Q: The target is a galectin from Actinopterygii: MTSNVLIQNMAFKPGQVMKIKGTVAEETCSFAFNLGKDSQEYSLHFNPRFNEHGDSQTIVCNSMSDGVWGEEHRDSEFPFELGKETKVYITYQNDAFEIKLTNDHVVKFPNRYGNQTLNHLAVDGGFKMISFKVL

The starting minibinder is: MLRAVVKDLDGKEHIVEMSYDDKTGALEIDDKALNKIDNLKKATITFRTKSGRDIILIFTFDN

Structure prediction before any mutation:
């Protein structure tokens, strides 16, 4: 599986906020942001599913280390629409990631792997990135 | 402001404009340039910050 965008060596640190702006594809099952130390460790897998693996309009979050997925977190607030522009803000905190969506809903996911610099972002699925900013 | 030249599948050149702030780590990509990249199979952009960090952006496009 090939990522649409890979960003390497970006140096995302605790206390910072990442803003990702982009357009959801007109037809897609899901998209994902994989944010981590490198390509082998995702501190945050953020996966909005429109219709995938039996999930309908559900946000699935997880972590991965050494090819092993952790415990999934699910959220049913789903402000994403096919073919529409959207913004996602990810705040990296000591104990959690807070993902703020366009409807001001915040998805909270535990920080399982410590306060390391996150150098890697992979954007997968039906999301076309327009801009990327660390605030 | 950083600039990279990216060639699409039709041989047309595009300028990808980016800004990077060494103090904050802020990276911003011009959305106009991303729209033009739609015609590429794969593009790799490497730029070096003033601090000497090589940031690598890899775009992959499906036909």
């Amino acid at each position: 599986m090939t990522s649409n965008v890979l960003i390497q060596n970006m140096a995302f640190k605790p206390g910072q906020v990442m803003k990702i702006k982009g357009t959801v594809a007109e037809e897609t099952c899901s998209f994902a942001f994989n944010l981590g130390k490198d390509s082998q460790e995702y501190s945050l897998h953020f996966n909005p599913r429109f219709n995938e693996h039996g999930d309908s309009q559900t946000i699935v979050c997880n972590s991965m280390s050494d090819g092993v997925w952790g415990e999934e977190h699910r959220d049913s607030e789903f402000p994403f629409e096919l073919g529409k522009e959207t913004k996602v803000y990810i705040t990296y905190q000591n104990d959690a990631f807070e993902i703020k969506l366009t409807n001001d809903h915040v998805v909270k996911f535990p920080n399982r792997y410590g306060n390391q610099t996150l150098n890697h972002l992979a954007v997968d699925g039906g999301f076309k990135m327009i801009s990327f900013k660390v605030l | 402001m950083l600039r990279a030249v990216v060639k699409d599948l039709d041989g047309k050149e595009h300028i990808v404009e980016m800004s990077y702030d060494d103090k904050t780590g802020a990276l911003e990509i011009d959305d106009k340039a991303l729209n033009k990249i739609d015609n590429l199979k794969k593009a790799t952009i490497t730029f070096r910050t003033k601090s000497g960090r090589d940031i690598i952006l890899i775009f992959t496009f499906d036909n």

A: All structures and binding effects described here are computed predictions rather than measurements.

Q: What does the binder edit T24Y do?

A: Thr24, in a loop, grazes target Val134. The edit is expected to hurt. No reliable pose emerges, so contacts cannot explain why.

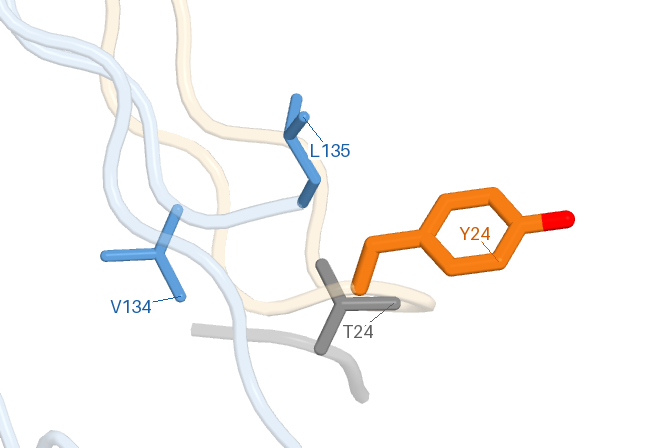
T24Y beside target Val134 and Leu135, with the old side chain gray, the new one orange and target residues blue. Dashes in these pictures mark polar contacts in a single prediction; the text counts only contacts that most of the models share.

Q: And I58L?

A: Ile58, in strand 5, packs against target Leu6, and their backbones hydrogen-bond. Predicted binding is reduced. The pose is uncertain, but losing isoleucine's strand-favoring beta branch may matter.

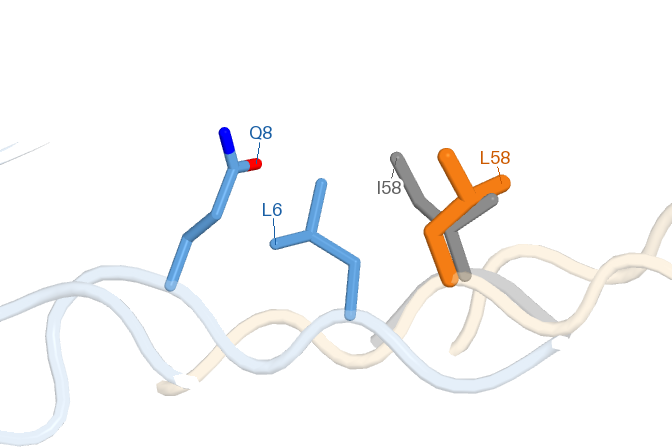
I58L with target Leu6 and Gln8.

Q: What about A26L?

A: Ala26, in strand 3, hardly reaches target Val134. This design is a better predicted binder and becomes the incumbent, the base for further edits. Leu26 rests against target Lys133, probably thanks to its longer reach, and binder Asp31 gains a salt bridge to target Lys128.

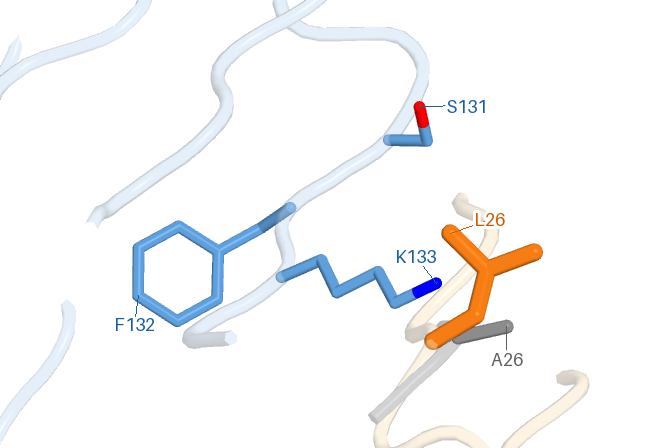
A26L near target Ser131, Phe132 and Lys133, with the old binder overlaid on the new pose.

Q: How do I29W and F61N fare together?

A: Ile29, in strand 3, contacts target Met129 and pairs backbones with Ile130, while loop residue Phe61 touches target Met1 and Ser3. The predicted effect is negative, so the incumbent stays. Trp29 lies against target Met129 and Ile130 and hydrogen-bonds to the former's backbone, but Asn61 has no steady contact. The Asp31 salt bridge and a backbone bond to target Thr2 also go. Either edit could be responsible.

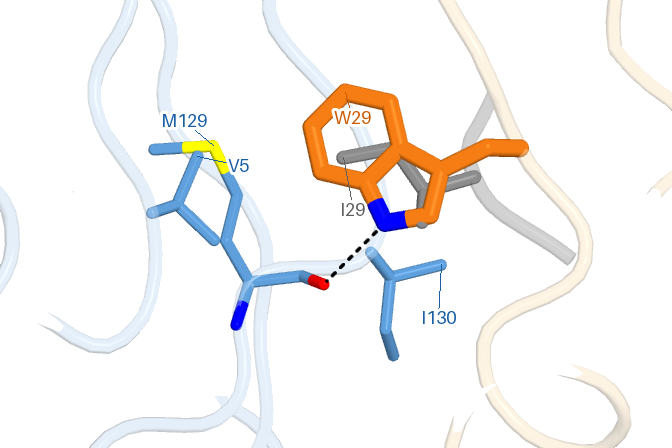
I29W with target Val5, Met129 and Ile130.

Q: And F61L alone?

A: This replaces the ring lying against target Met1 and Ser3. It is a far poorer predicted binder, with no dependable pose. Both replacements at this position suggest that the aromatic surface is useful.

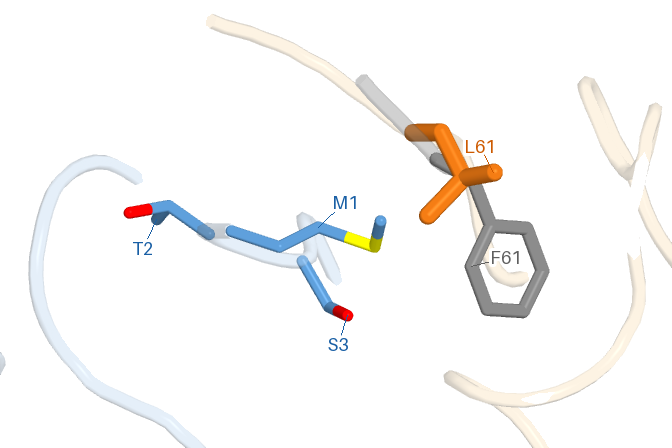
F61L with target Met1, Thr2 and Ser3.

Q: What does E28D do?

A: Glu28, in strand 3, only brushes target Ile130 and Ser131. Predicted binding is reduced, and the pose is unclear. The charge is the same, so aspartate's shorter reach or weaker strand preference may be the cause.

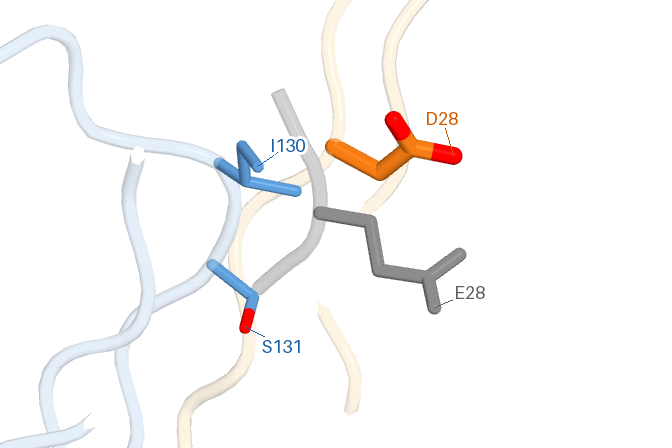
E28D overlaid on the earlier pose, near target Ile130 and Ser131.

Q: What about D31I with I58T?

A: Loop residue Asp31 forms the salt bridge to target Lys128, and Ile58 contacts target Leu6. Predicted binding is improved, and both edits join the incumbent. The pose shifts: Ile31 packs against target Met129 and Ile130, taking over Ile29's backbone bond to the latter. Binder Leu27 switches backbone partner from target Phe132 to Val134, and Leu26 moves to target Leu135. Thr58 keeps only the backbone bond. The new strand alignment may explain the gain, though neither edit is isolated.

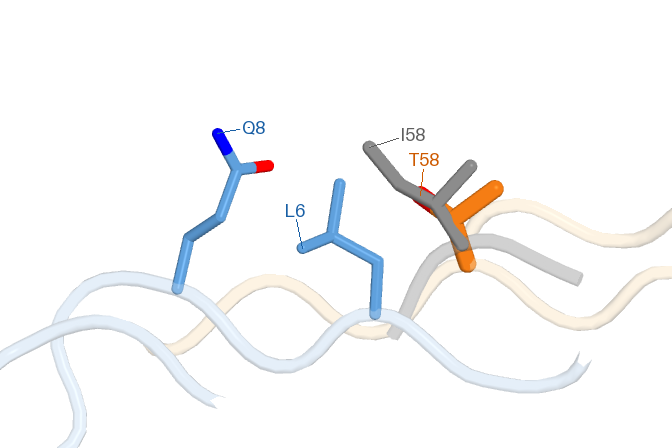
I58T with target Leu6 and Gln8.

Q: And L26S with I31D?

A: Leu26 touches target Leu135, and Ile31 sits on target Met129 and Ile130. The pair is expected to hurt greatly and is not kept. Ser26 meets target Lys133, Asp31 regains its salt bridge, and the earlier backbone pairing returns. Thr58 is still present, so it seems insufficient to hold the shifted alignment.

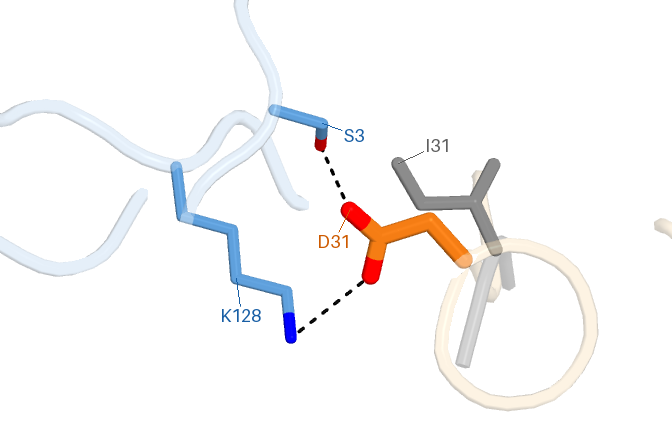
I31D near target Ser3 and Lys128, with the old binder overlaid on the new pose.

Q: What does R53L change?

A: Arg53, in strand 5, skims target Asn9 and Ala11. Predicted binding is essentially unchanged, and the incumbent stays. Leu53 packs against target Asn9 and binder Asp30 against target Ser131, while Thr60 loses its packing with target Thr2. These changes may cancel.

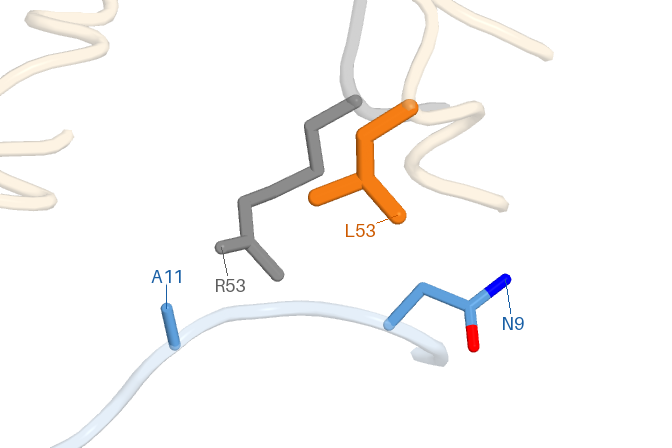
R53L with target Asn9 and Ala11.

Q: And F59R?

A: Phe59, in strand 5, rests on target Val5. The predicted effect is strongly positive, making this the incumbent. Arg59 makes only glancing contact with target Asn4, Val5 and Lys128, so the contacts do not explain the gain.

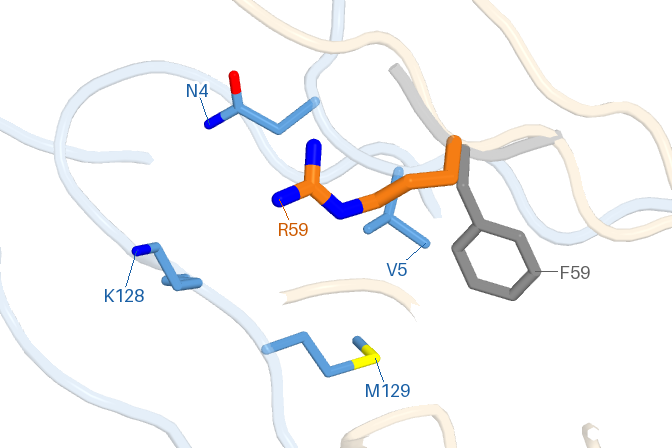
F59R with target Asn4, Val5, Lys128 and Met129.

Q: How about L27Y with I56F?

A: Leu27, in strand 3, packs against target Phe132 and Val134, and Ile56, in strand 5, pairs backbones with target Gln8. The design is a poorer predicted binder. Tyr27 adds a hydrogen bond to target Met10's backbone, and Phe56 contacts target Gln8 and Asn9. However, binder Thr24, Lys32 and Thr60 lose hydrogen bonds to target Gln16, Ile130 and Ser3, respectively. The larger rings may gain local contacts at the expense of overall fit.

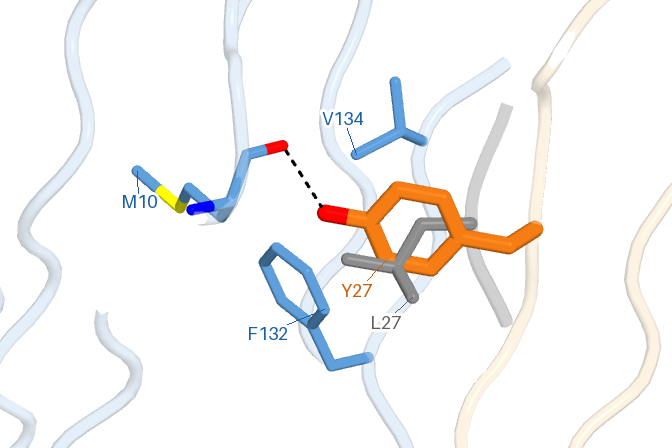
L27Y with target Met10, Phe132 and Val134.

Q: And Y20F with L57Y?

A: Tyr20, in strand 2, grazes target Ala11, while Leu57, in strand 5, lightly touches target Leu6 and Ile7. Predicted binding is sharply reduced. Phe20 stays marginal, Tyr57 presses against target Val5 and Ile7, and Thr60 loses its bond to target Ser3. Crowding at position 57 is plausible, but the missing hydroxyl at 20 could also matter.

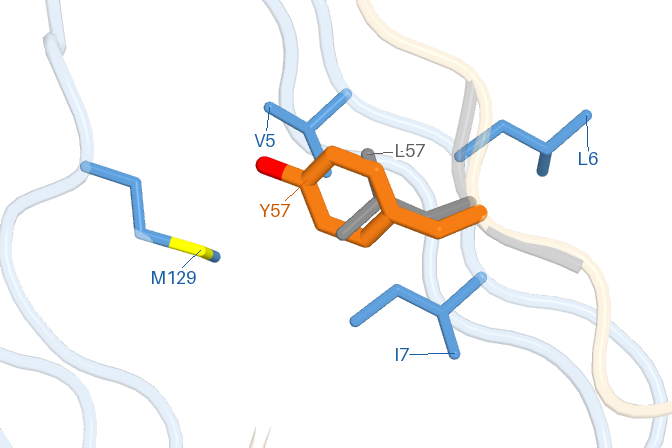
L57Y with target Val5, Leu6, Ile7 and Met129.

Q: What do L26K and R53F do?

A: Leu26 contacts target Leu135, and in the incumbent Arg53 hydrogen-bonds to target Asn9's backbone. The pair is expected to help, and both are carried forward. Lys26 still packs against Leu135, presumably through its hydrocarbon stem, while Phe53 just brushes Asn9. These contacts offer no clear reason for the gain.

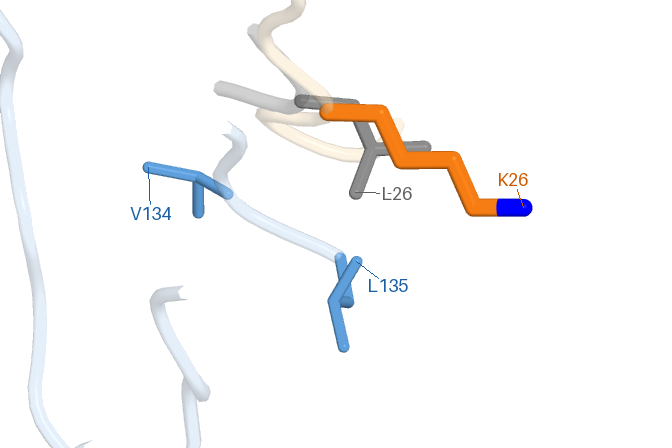
L26K with target Val134 and Leu135.

Q: What about L27Y by itself?

A: Leu27 now nestles against target Met10, Phe132 and Val134. The predicted effect is strongly negative, with no trustworthy pose. Both tyrosine designs suggest that this hydrophobic patch prefers a smaller, nonpolar side chain.

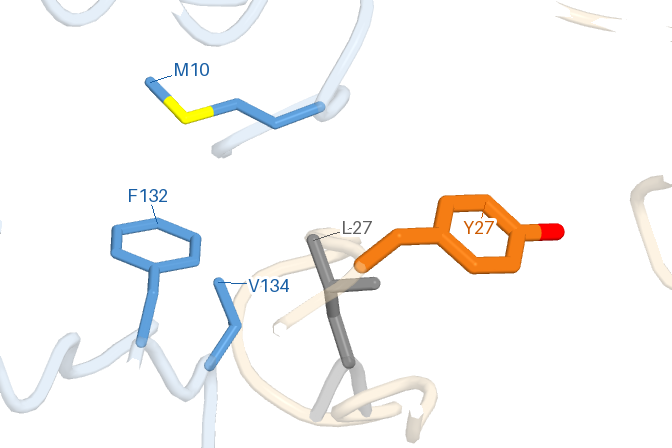
L27Y overlaid on the earlier pose, near target Met10, Phe132 and Val134.

Q: And I55T with T58Y?

A: In strand 5, Ile55 skims target Ile7, Gln8 and Asn9, and Thr58 pairs backbones with target Leu6. This is a much poorer predicted binder. Its pose is unresolved, so lost hydrophobicity at 55 and added bulk at 58 are only possible causes.

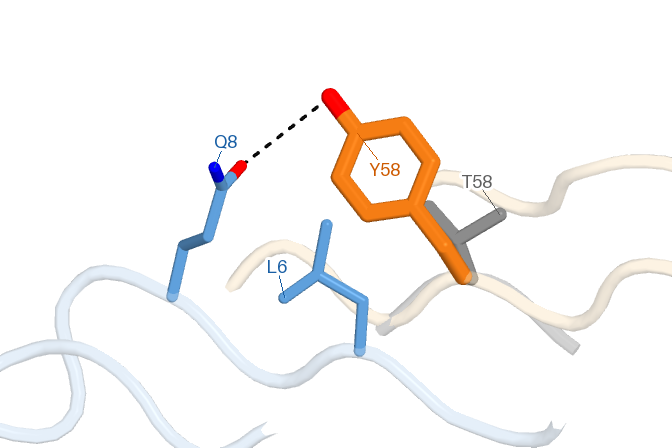
T58Y with target Leu6 and Gln8.

Q: How does I29Y fare?

A: Ile29 shares a backbone hydrogen bond with target Phe132. Predicted binding is greatly reduced. Tyr29 keeps that bond and Arg59 gains one to target Asn4, but Lys32 and Thr60 lose theirs to target Ile130 and Ser3. As with tryptophan here, a large ring may disturb how the binder sits.

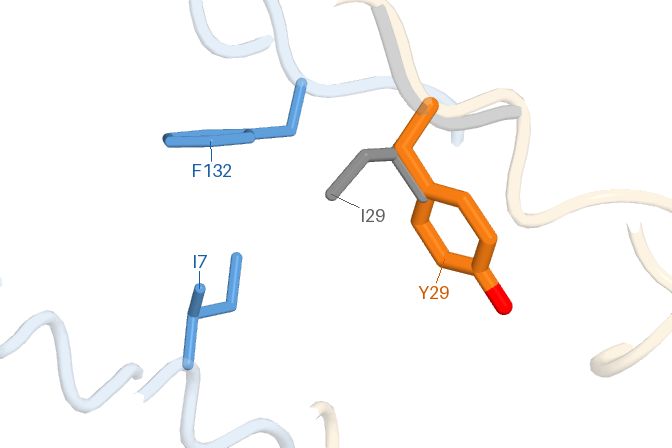
I29Y with target Ile7 and Phe132.

Q: What about D54F with R59S?

A: Asp54, in strand 5, bonds through its backbone to target Asn9, and Arg59 brushes target Asn4, Val5 and Lys128. The edits are expected to hurt badly, and no reliable pose emerges. Losing the previously helpful arginine may contribute, but the two effects cannot be separated.

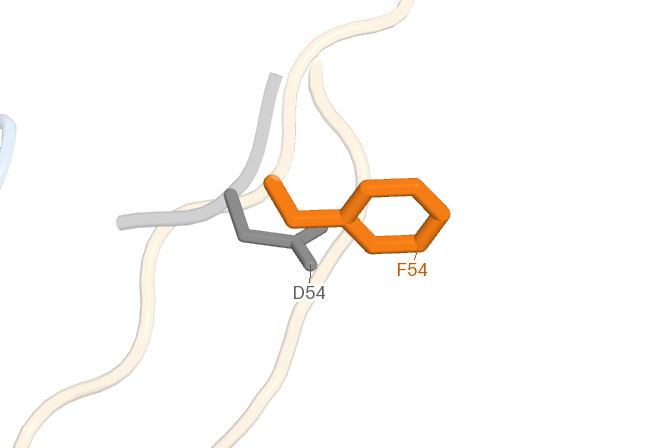
D54F overlaid on the earlier pose, with no target residue close enough to draw.

Q: And E28R with I29V?

A: Glu28 lies against target Lys133, and Ile29 pairs with target Phe132. The predicted effect is strongly negative. The binder adopts a different pose, where neither new residue has steady target contact. Repulsion between Arg28 and target Lys133 is one possibility, although the smaller valine may contribute.

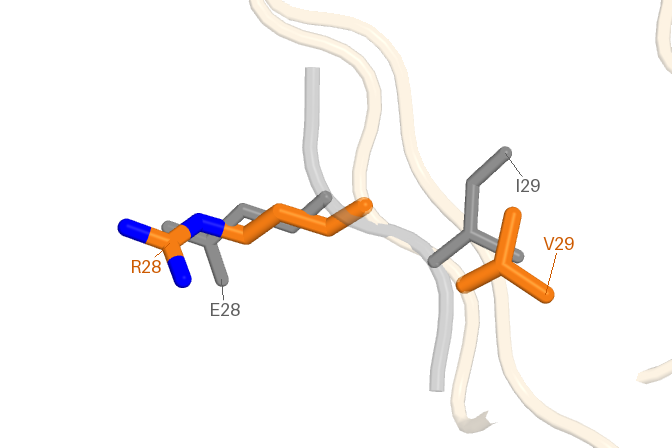
E28R and I29V, with the old binder overlaid on the new pose and no target residue close enough to draw.

Q: Which design is best overall?

A: The incumbent, carrying A26K, D31I, R53F, I58T and F59R relative to the start, is a far better predicted binder than that start, with a confidently modelled interface. Its sequence is: MLRAVVKDLDGKEHIVEMSYDDKTGKLEIDIKALNKIDNLKKATITFRTKSGFDIILTRTFDN

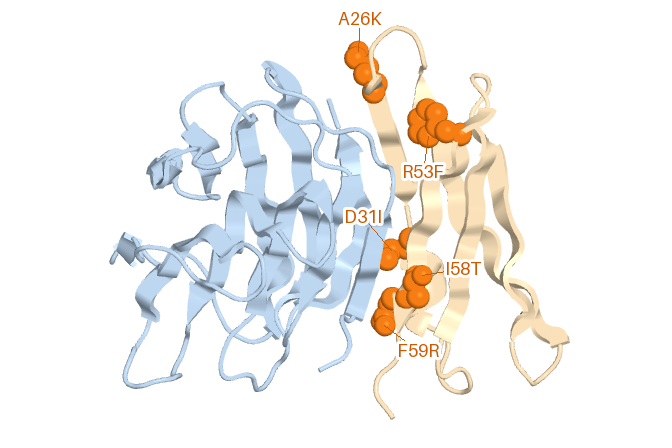
The final complex, with the target pale blue, the binder pale orange and side chains differing from the start as orange spheres.

Q: What does this target want from a binder?

A: The predictions favor backbone pairing along two target strands. Binder Leu27, Ile29 and Ile31 pair with target Val134, Phe132 and Ile130, with Lys32 also bonding to Ile130. Binder Ile56, Thr58 and Thr60 pair with target Gln8, Leu6 and Asn4.

Among binder side chains, they favor medium-sized aliphatic residues at 27, 29, 31 and 57, a long chain at 26, glutamate at 28 beside target Lys133, and phenylalanine at 61. Arginine at 59 is strongly favored for unclear reasons, while 53 tolerates variety.

They argue against tyrosine at 27, large rings at 29 and, on evidence from paired edits only, aromatics at 54 and 56 to 58. Extra local contacts tend not to improve predicted binding when hydrogen bonds along the strands are lost.